Designing a minibinder for ribosomal protein uL10

This site asks a binder to cover a hydrophobic surface while accommodating the acidic side chains beside it. Nonpolar groups gain from being buried, whereas carboxylates need water or a polar partner. The target is large ribosomal subunit protein uL10 from Dictyoglomus, possibly a single domain of it.

Target sequence: MPKPEKIQKVEELYQKMLNANALIFTEFKGLSVADLTQLRGKIRPLNAEYRVVKNTLALRAIQRMYPDKDLEKFFVGPTAITYCYDDPFGVLKALVDYAKDHELLKFKGGIIDGEVYSADEIRELAKLPPKEVILSQVVGSISAPLSSLVWNLKWPVNKLVWTLDAIAKEKEKISINQ

Starting binder, 67 residues: MSEEEIRRLFREFDRLMRRAEETGSEEDREAALQQYIKLMLALVDWPSSLVMRAYFKFMRFQRKMAQ

Predicted starting complex, target first:
């Protein structure tokens, strides 16, 4: 029969994984306690938690959450999980920036919204433009002819105007907060 | 809009992208694009992570369709 402490630790990991919007897997071998404390301090304001995990326990917890996904490859060698409870892309940017100065921090991959990403894809996600830039591109797509696509406007004109107004208000809000 | 409705929009987006990848047809590509725009506009008042997630999914889809 498994030890009660082991069962409890797996359940704790599982609950953290359930509450997180994203899980980022990293290798931490060679990083000092001071290095890890600094990393934790950089991501804590972003509502994120960095934890070194025991691979066998973490694998049991994550397989319970995602039984149909092949995740064993992320739990080979020393592994830490970053639990992102709010904005995973802000956390990814912070992690990638930290890794520039601490090359021993290496990405293994991640899970964002139930989808698995490779280490290379994680680095690419960290380079994505801000929300307001992305949404501006969507607005531009509505107002421009899409010569490579047959785009019939399904949207009534009043809904389109209402939606553009909402986007403009979001841009104004973001500018004020900068 | 509720979190359930947002999840429904994401599921439909995923479904339409898979269909377009399977058929390769212009009609199915257009359906996926229209769902992407609908999803992105619904996400205006939602956390940035959801917007970036949808954006990255669509980028991956566009790369596959360009092959």
């Amino acid at each position: 029969m498994p030890k009660p402490e082991k069962i409890q630790k797996v359940e704790e990991l599982y609950q953290k994984m359930l509450n997180a919007n994203a899980l980022i897997f990293t290798e931490f071998k060679g990083l000092s306690v001071a290095d890890l404390t600094q990393l934790r301090g950089k991501i804590r304001p972003l509502n994120a938690e960095y934890r070194v995990v025991k691979n066998t326990l973490a694998l049991r917890a994550i397989q319970r959450m995602y039984p149909d996904k092949d995740l064993e490859k992320f739990f080979v060698g020393p592994t830490a999980i970053t639990y992102c409870y709010d904005d995973p892309f802000g956390v990814l940017k912070a992690l990638v920036d930290y890794a520039k100065d601490h090359e021993l921090l290496k990405f293994k991959g991640g899970i964002i919204d139930g989808e698995v990403y490779s280490a290379d894809e994680i680095r690419e996600l960290a380079k994505l433009p801000p929300k307001e830039v992305i949404l501006s591109q969507v607005v531009g797509s509505i107002s421009a002819p899409l010569s490579s696509l047959v785009w019939n406007l399904k949207w009534p004109v009043n809904k389109l105007v209402w939606t553009l107004d909402a986007i403009a208000k979001e841009k104004e809000k973001i500018s004020i907060n900068q | 809009m509720s979190e359930e409705e947002i999840r429904r929009l994401f599921r439909e987006f995923d479904r339409l992208m898979r269909r377009a990848e399977e058929t390769g047809s212009e009609e199915d590509r257009e359906a996926a694009l229209q769902q992407y725009i609908k999803l992105m506009l619904a996400l205006v008042d939602w956390p940035s992570s959801l917007v970036m997630r949808a954006y990255f999914k669509f980028m991956r889809f566009q790369r596959k369709m360009a092959q």

Every structure and outcome here comes from computational prediction, with nothing measured.

Initially, binder helix 2 lays Tyr36, Ile37 and Met40 against target Val138, and the following loop makes backbone hydrogen bonds to target Lys131. Helix 3 covers target Ile134 with Val51, Met52 and Tyr55, while its Arg53, Lys57, Arg60 and Arg63 pair with target Asp113, Glu115, Glu121 and Glu124, respectively. This design begins as the current lead, which each variant is built from and compared with.

1. Once L43V+R53A+R63I is made, the binder is predicted to grip far more loosely than the current lead. Binder Leu43 only grazes target Lys131, but the arginines form salt bridges to target Asp113 and Glu124, which alanine and isoleucine cannot do. The variant has no reliable placement, so blaming lost charge pairing is only an inference.

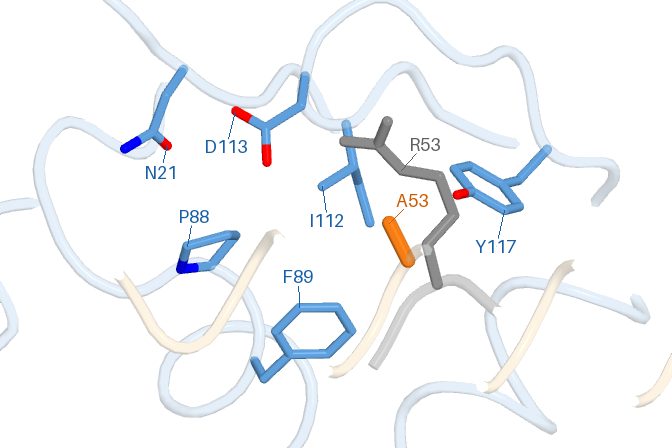
Binder swap R53A near target Phe89, Ile112 and Asp113, with the old side chain gray, the new one orange and target residues blue. These views use one predicted model apiece and draw its polar contacts as dashes; the text goes by what most predictions agree on, which may be fewer bonds.

2. Modelling says Y36G+M52I+R63H greatly weakens the interface. Glycine removes the binder ring resting on target Val138 and tends to destabilize helices. Branched isoleucine may fit poorly where flexible binder Met52 reaches target Phe89, Leu128, Pro130 and Ile134. No trustworthy complex emerges to test either idea.

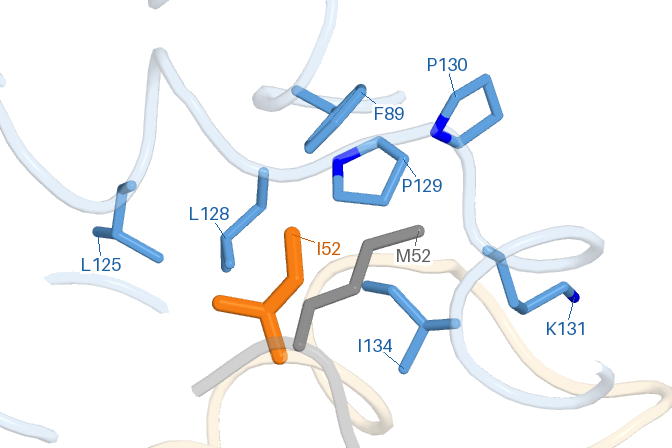
Binder swap M52I with target Phe89, Leu128, Pro130 and Ile134.

3. The set D14Q+S49R+F56I+K57I is computed to underperform the current lead. Binder Asp14 has no lasting contact, but Ser49 sits against target Pro88 and Phe89, where arginine may be crowded. The isoleucines replace a ring lying on target Tyr117 and Leu125 and the charge partner of target Glu115. The new binding geometry is uncertain, as is the cause.

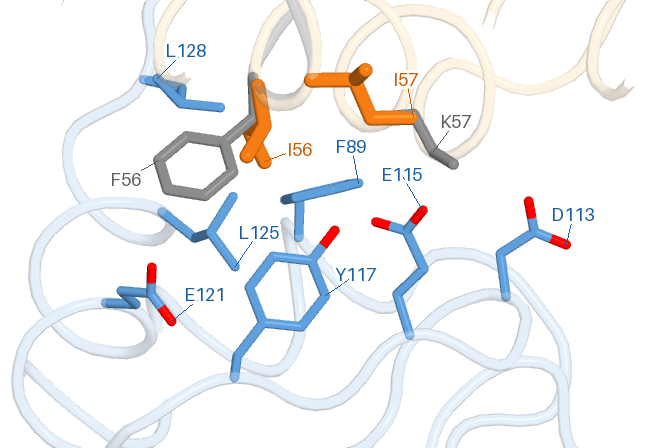
Binder swaps F56I+K57I, overlaid on the earlier design's pose, near target Glu115, Tyr117 and Leu125.

4. Mutant E30I+Y36F+V51D+F56L has sharply diminished predicted binding. Binder Val51 nestles against target Lys131, Ile134 and Leu135, and aspartate there would probably pay heavily for shedding water. That makes it my main suspect, although the contacting binder rings at 36 and 56 also change and the variant cannot be placed dependably.

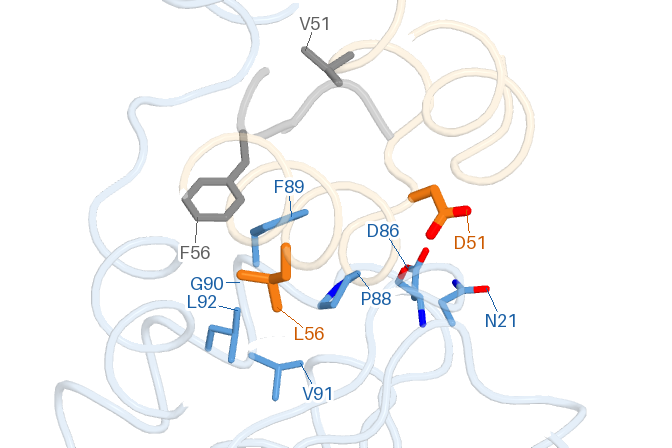
Binder swaps F56L+V51D, overlaid on the earlier design's pose, with target Asp86, Pro88 and Phe89.

5. The Y36W+I37D+V51E variant is one to drop, as it is expected to bind far worse. Acids replace binder Ile37, which lies on target Val138 and Ile142, and the hydrophobic Val51, while tryptophan adds bulk at 36. Charge on a greasy face plausibly explains why no convincing arrangement appears.

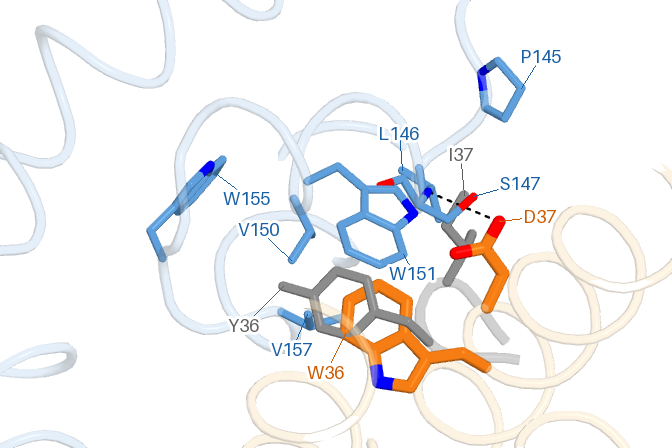
Binder swaps I37D+Y36W with target Pro145, Val150, Trp151 and Trp155.

6. For F10Y+R53Y+Y55V+R60V, predicted affinity is far down. Valine is much smaller than binder Tyr55, which covers target Leu128, Pro129 and Ile134, and the arginine swaps remove partners for target Asp113 and Glu121. Binder Phe10 makes no regular contact. With the docking unresolved, these effects cannot be separated.

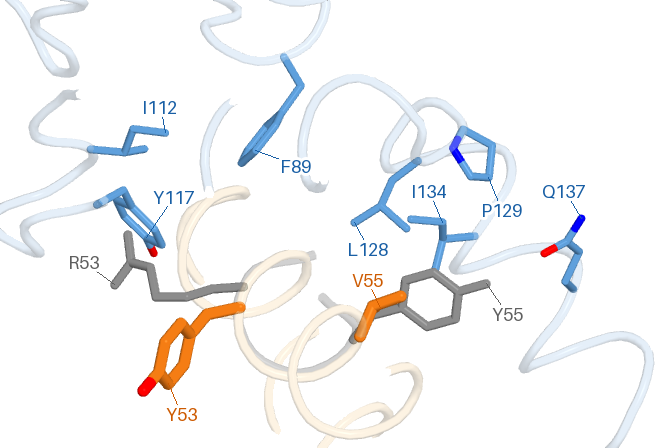
Binder swaps R53Y+Y55V with target Phe89, Ile112, Pro129 and Ile134.

7. With Y36V+L43F+V44S+R60N in place, the binder is expected to hold on much more loosely. Serine could keep the backbone hydrogen bond from binder loop residue Val44 to target Lys131, but offers target Leu135 little nonpolar surface. The binder also gives up its ring at 36 and charge at 60, and its position becomes uncertain.

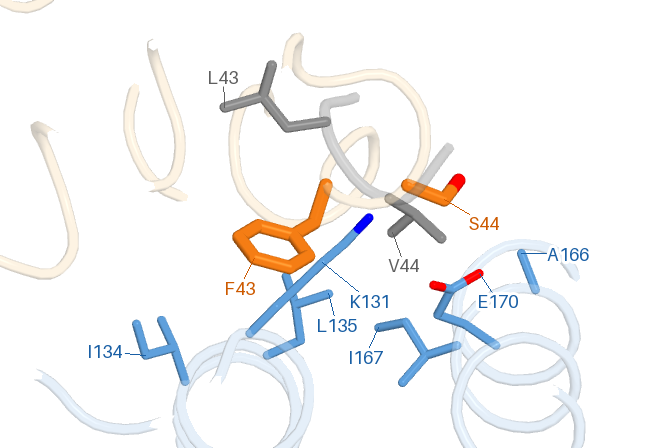
Binder swaps V44S+L43F, overlaid on the earlier design's pose, near target Lys131, Ile134 and Leu135.

8. The model says T23S+V44R+M52E+Y55N severely weakens the interface. Apart from noncontacting Thr23, each replaced binder residue touches the hydrophobic patch around target Leu128, Ile134 and Leu135. Making them all charged or strongly polar probably spoils that fit, though there is no credible structure to inspect.

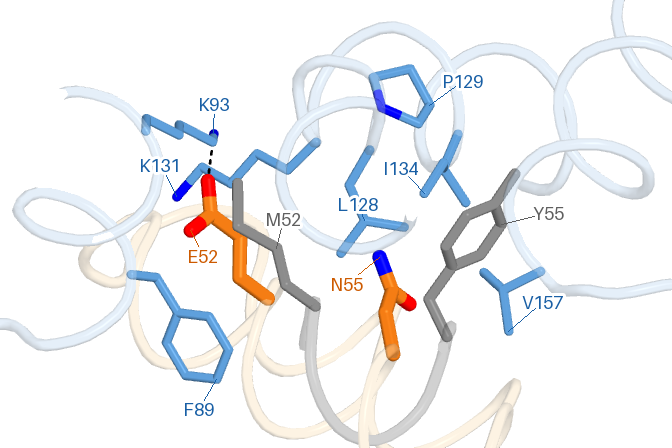
Binder swaps M52E+Y55N with target Phe89, Leu128, Pro129 and Ile134.

9. The set Y36M+W46D+R53K+R63H falls far short of the current lead in predicted binding. Lysine keeps the charge facing target Asp113, and binder Trp46 bonds to target Lys131 through backbone that aspartate retains. Losing the ring on target Val138 or the salt bridge to target Glu124 might matter, but the complex is too uncertain to say.

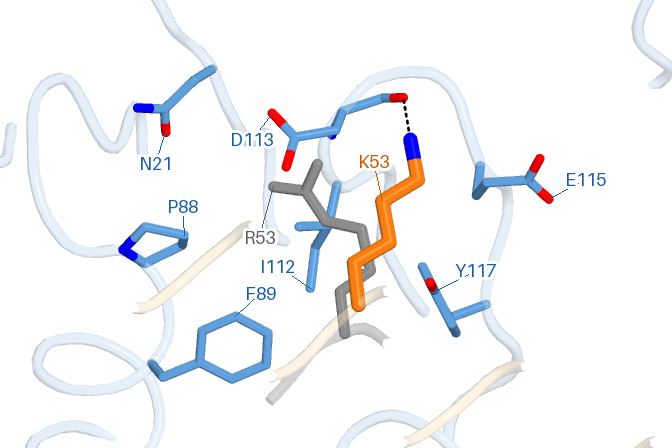
Binder swap R53K near target Phe89, Asp113 and Glu115.

10. Mutant E30R+M52Q+R53M+Y55F shows enhanced predicted binding and becomes the current lead. Binder Gln52 keeps only target Leu128 from methionine's packing, but its amide hydrogen bonds to the backbone of target Pro129. Binder Met53 trades the salt bridge for packing on target Phe89, while Phe55 keeps tyrosine's contacts and Arg30 stays off the interface. As the binder shifts, its Lys57 takes over target Asp113 and its Arg60 bonds to the backbone of target Val116. The new hydrogen bonds may help, but the gain belongs to the whole set.

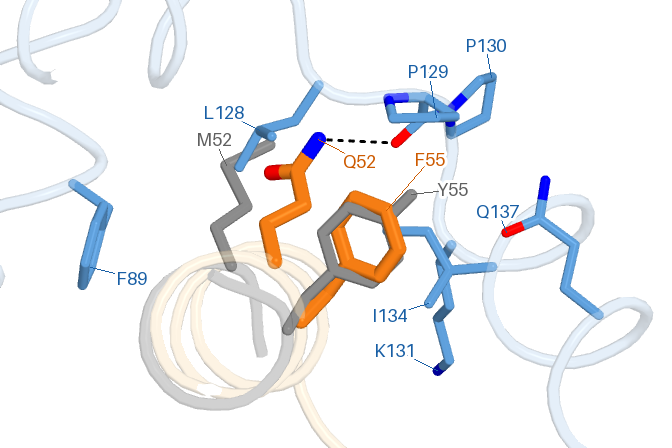
Binder swaps M52Q+Y55F with target Phe89, Leu128, Pro129 and Ile134.

11. The V44S+D45E+F56L+K57M variant gets dropped, with much worse modelled binding. Methionine cannot sustain binder Lys57's salt bridge to target Asp113, leucine replaces the ring on target Tyr117 and Leu125, and the binder loop changes beside target Lys131. Any of these could contribute, and no clear binding mode survives.

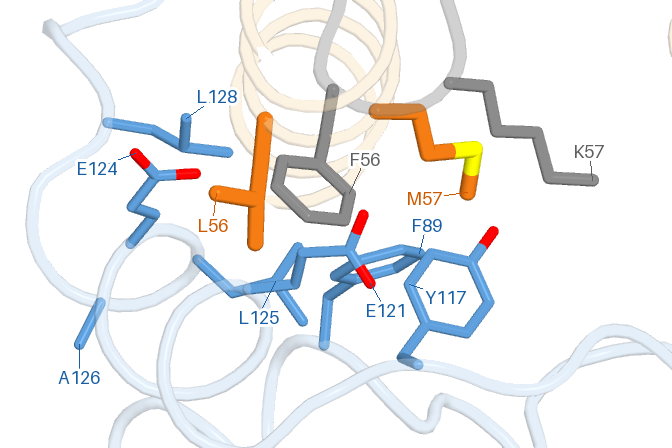
Binder swaps F56L+K57M, overlaid on the earlier design's pose, near target Tyr117, Glu121 and Leu125.

12. For L9M+A20G+M40I+S48A, computed affinity is up, making this the current lead. Binder Ile40 keeps target Ile134 and Val138 but loses Leu135, and binder Ala48 leans on target Lys131 as serine did. Neither helix 1 swap makes steady contact. The pose moves, returning binder Lys57 to target Glu115 and breaking binder Arg60's bond to target Val116. Alanine's preference for helices may help, but the contacts do not explain the gain.

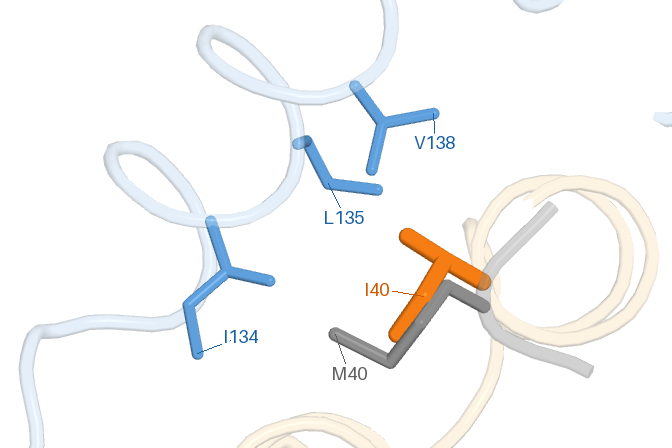
Binder swap M40I with target Ile134, Leu135 and Val138.

13. Once R30E+L41I+F56I is made, the binder is predicted to grip about as tightly as the current lead, which stays. Binder residue 41 moves from target Val138 to Glu170 and Ile174. Binder Ile56 leaves target Tyr117, Glu121 and Glu124, keeps Leu125 and Leu128, and gains Phe89. With binder Met53 now reaching target Ile112 and Asp113, gains may offset losses, suggesting that the ring at 56 is dispensable.

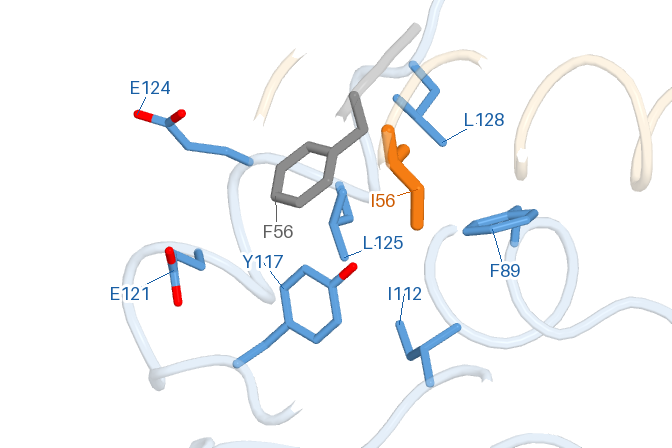
Binder swap F56I with target Phe89, Tyr117, Leu125 and Leu128.

14. Modelling says W46E+F55Y+F56A strengthens the interface, so it becomes the current lead. Binder Glu46 preserves the backbone bond to target Lys131, whose charge may also suit it, and Tyr55 keeps phenylalanine's contacts. Binder Ala56 merely brushes target Leu125 and Leu128. In the shifted pose, binder Met53 adds target Ile112 and Asp113, and binder Arg60 regains target Val116, although binder Arg63 loses target Glu124. Less bulk may let helix 3 settle differently, but no variant isolates that effect.

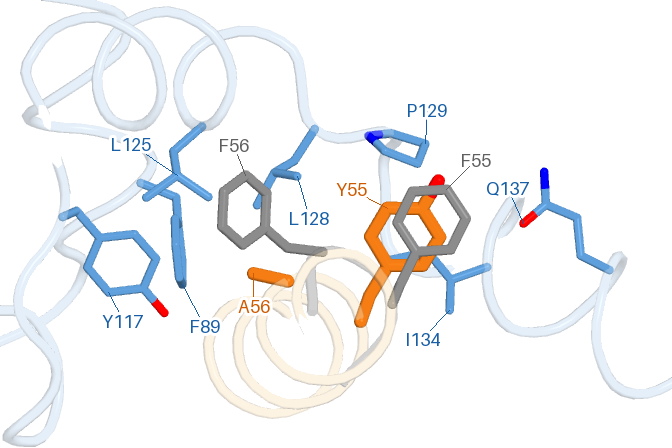
Binder swaps F55Y+F56A with target Tyr117, Leu125, Leu128 and Pro129.

15. The set R29M+I40M+Q52Y+Y55H is predicted to trail the current lead by a wide margin. Binder Tyr52 packs more broadly than glutamine and exchanges the hydrogen bond to target Pro129 for one to the Lys131 backbone. Binder His55 also loses target Pro129, and binder Met40 loses target Ile134, while binder Met29 newly touches target Trp155. Leaving the proline may be costly, and added contacts evidently do not guarantee improvement.

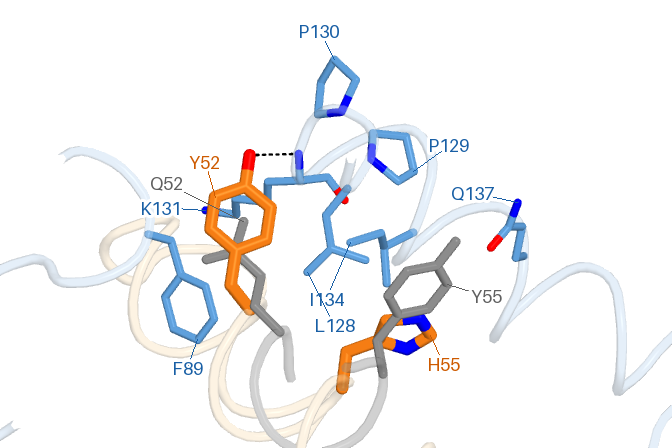
Binder swaps Q52Y+Y55H with target Phe89, Pro129, Lys131 and Ile134.

The best design overall is variant 14, which has a confidently modelled interface and is predicted to bind far better than the start. It carries L9M+A20G+E30R+M40I+W46E+S48A+M52Q+R53M+F56A, with position 55 back at tyrosine.

Final sequence: MSEEEIRRMFREFDRLMRRGEETGSEEDRRAALQQYIKLILALVDEPASLVQMAYAKFMRFQRKMAQ

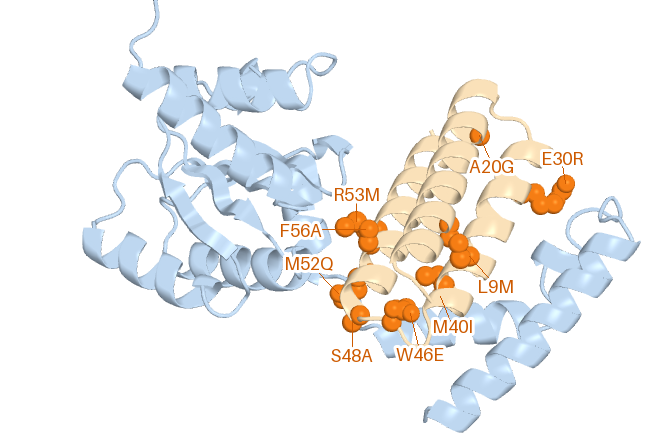
The whole final complex, with the target pale blue, the binder pale orange and side chains that differ from the start as orange spheres.

The predictions favor a hydrophobic binder face over target Ile134, Leu135 and Val138, supplied by Tyr36, Ile37, Ile40, Leu41 and Val51. Binder residues 44 and 46 hold target Lys131 through their backbone, with a small residue at 48 alongside. On helix 3, they favor glutamine at 52 for the target Pro129 backbone, methionine at 53 for target Phe89 and Ile112, and tyrosine or phenylalanine at 55, while 56 can be small. Binder Lys57 and Arg60 complement target Asp113, Glu115 and Glu121.

They disfavor acids at binder positions 37, 51 and 52, smaller residues at 55, and replacement of Tyr36, Val44, Lys57 or Arg60. Every variant combines several swaps, so each of these single-position preferences remains an inference.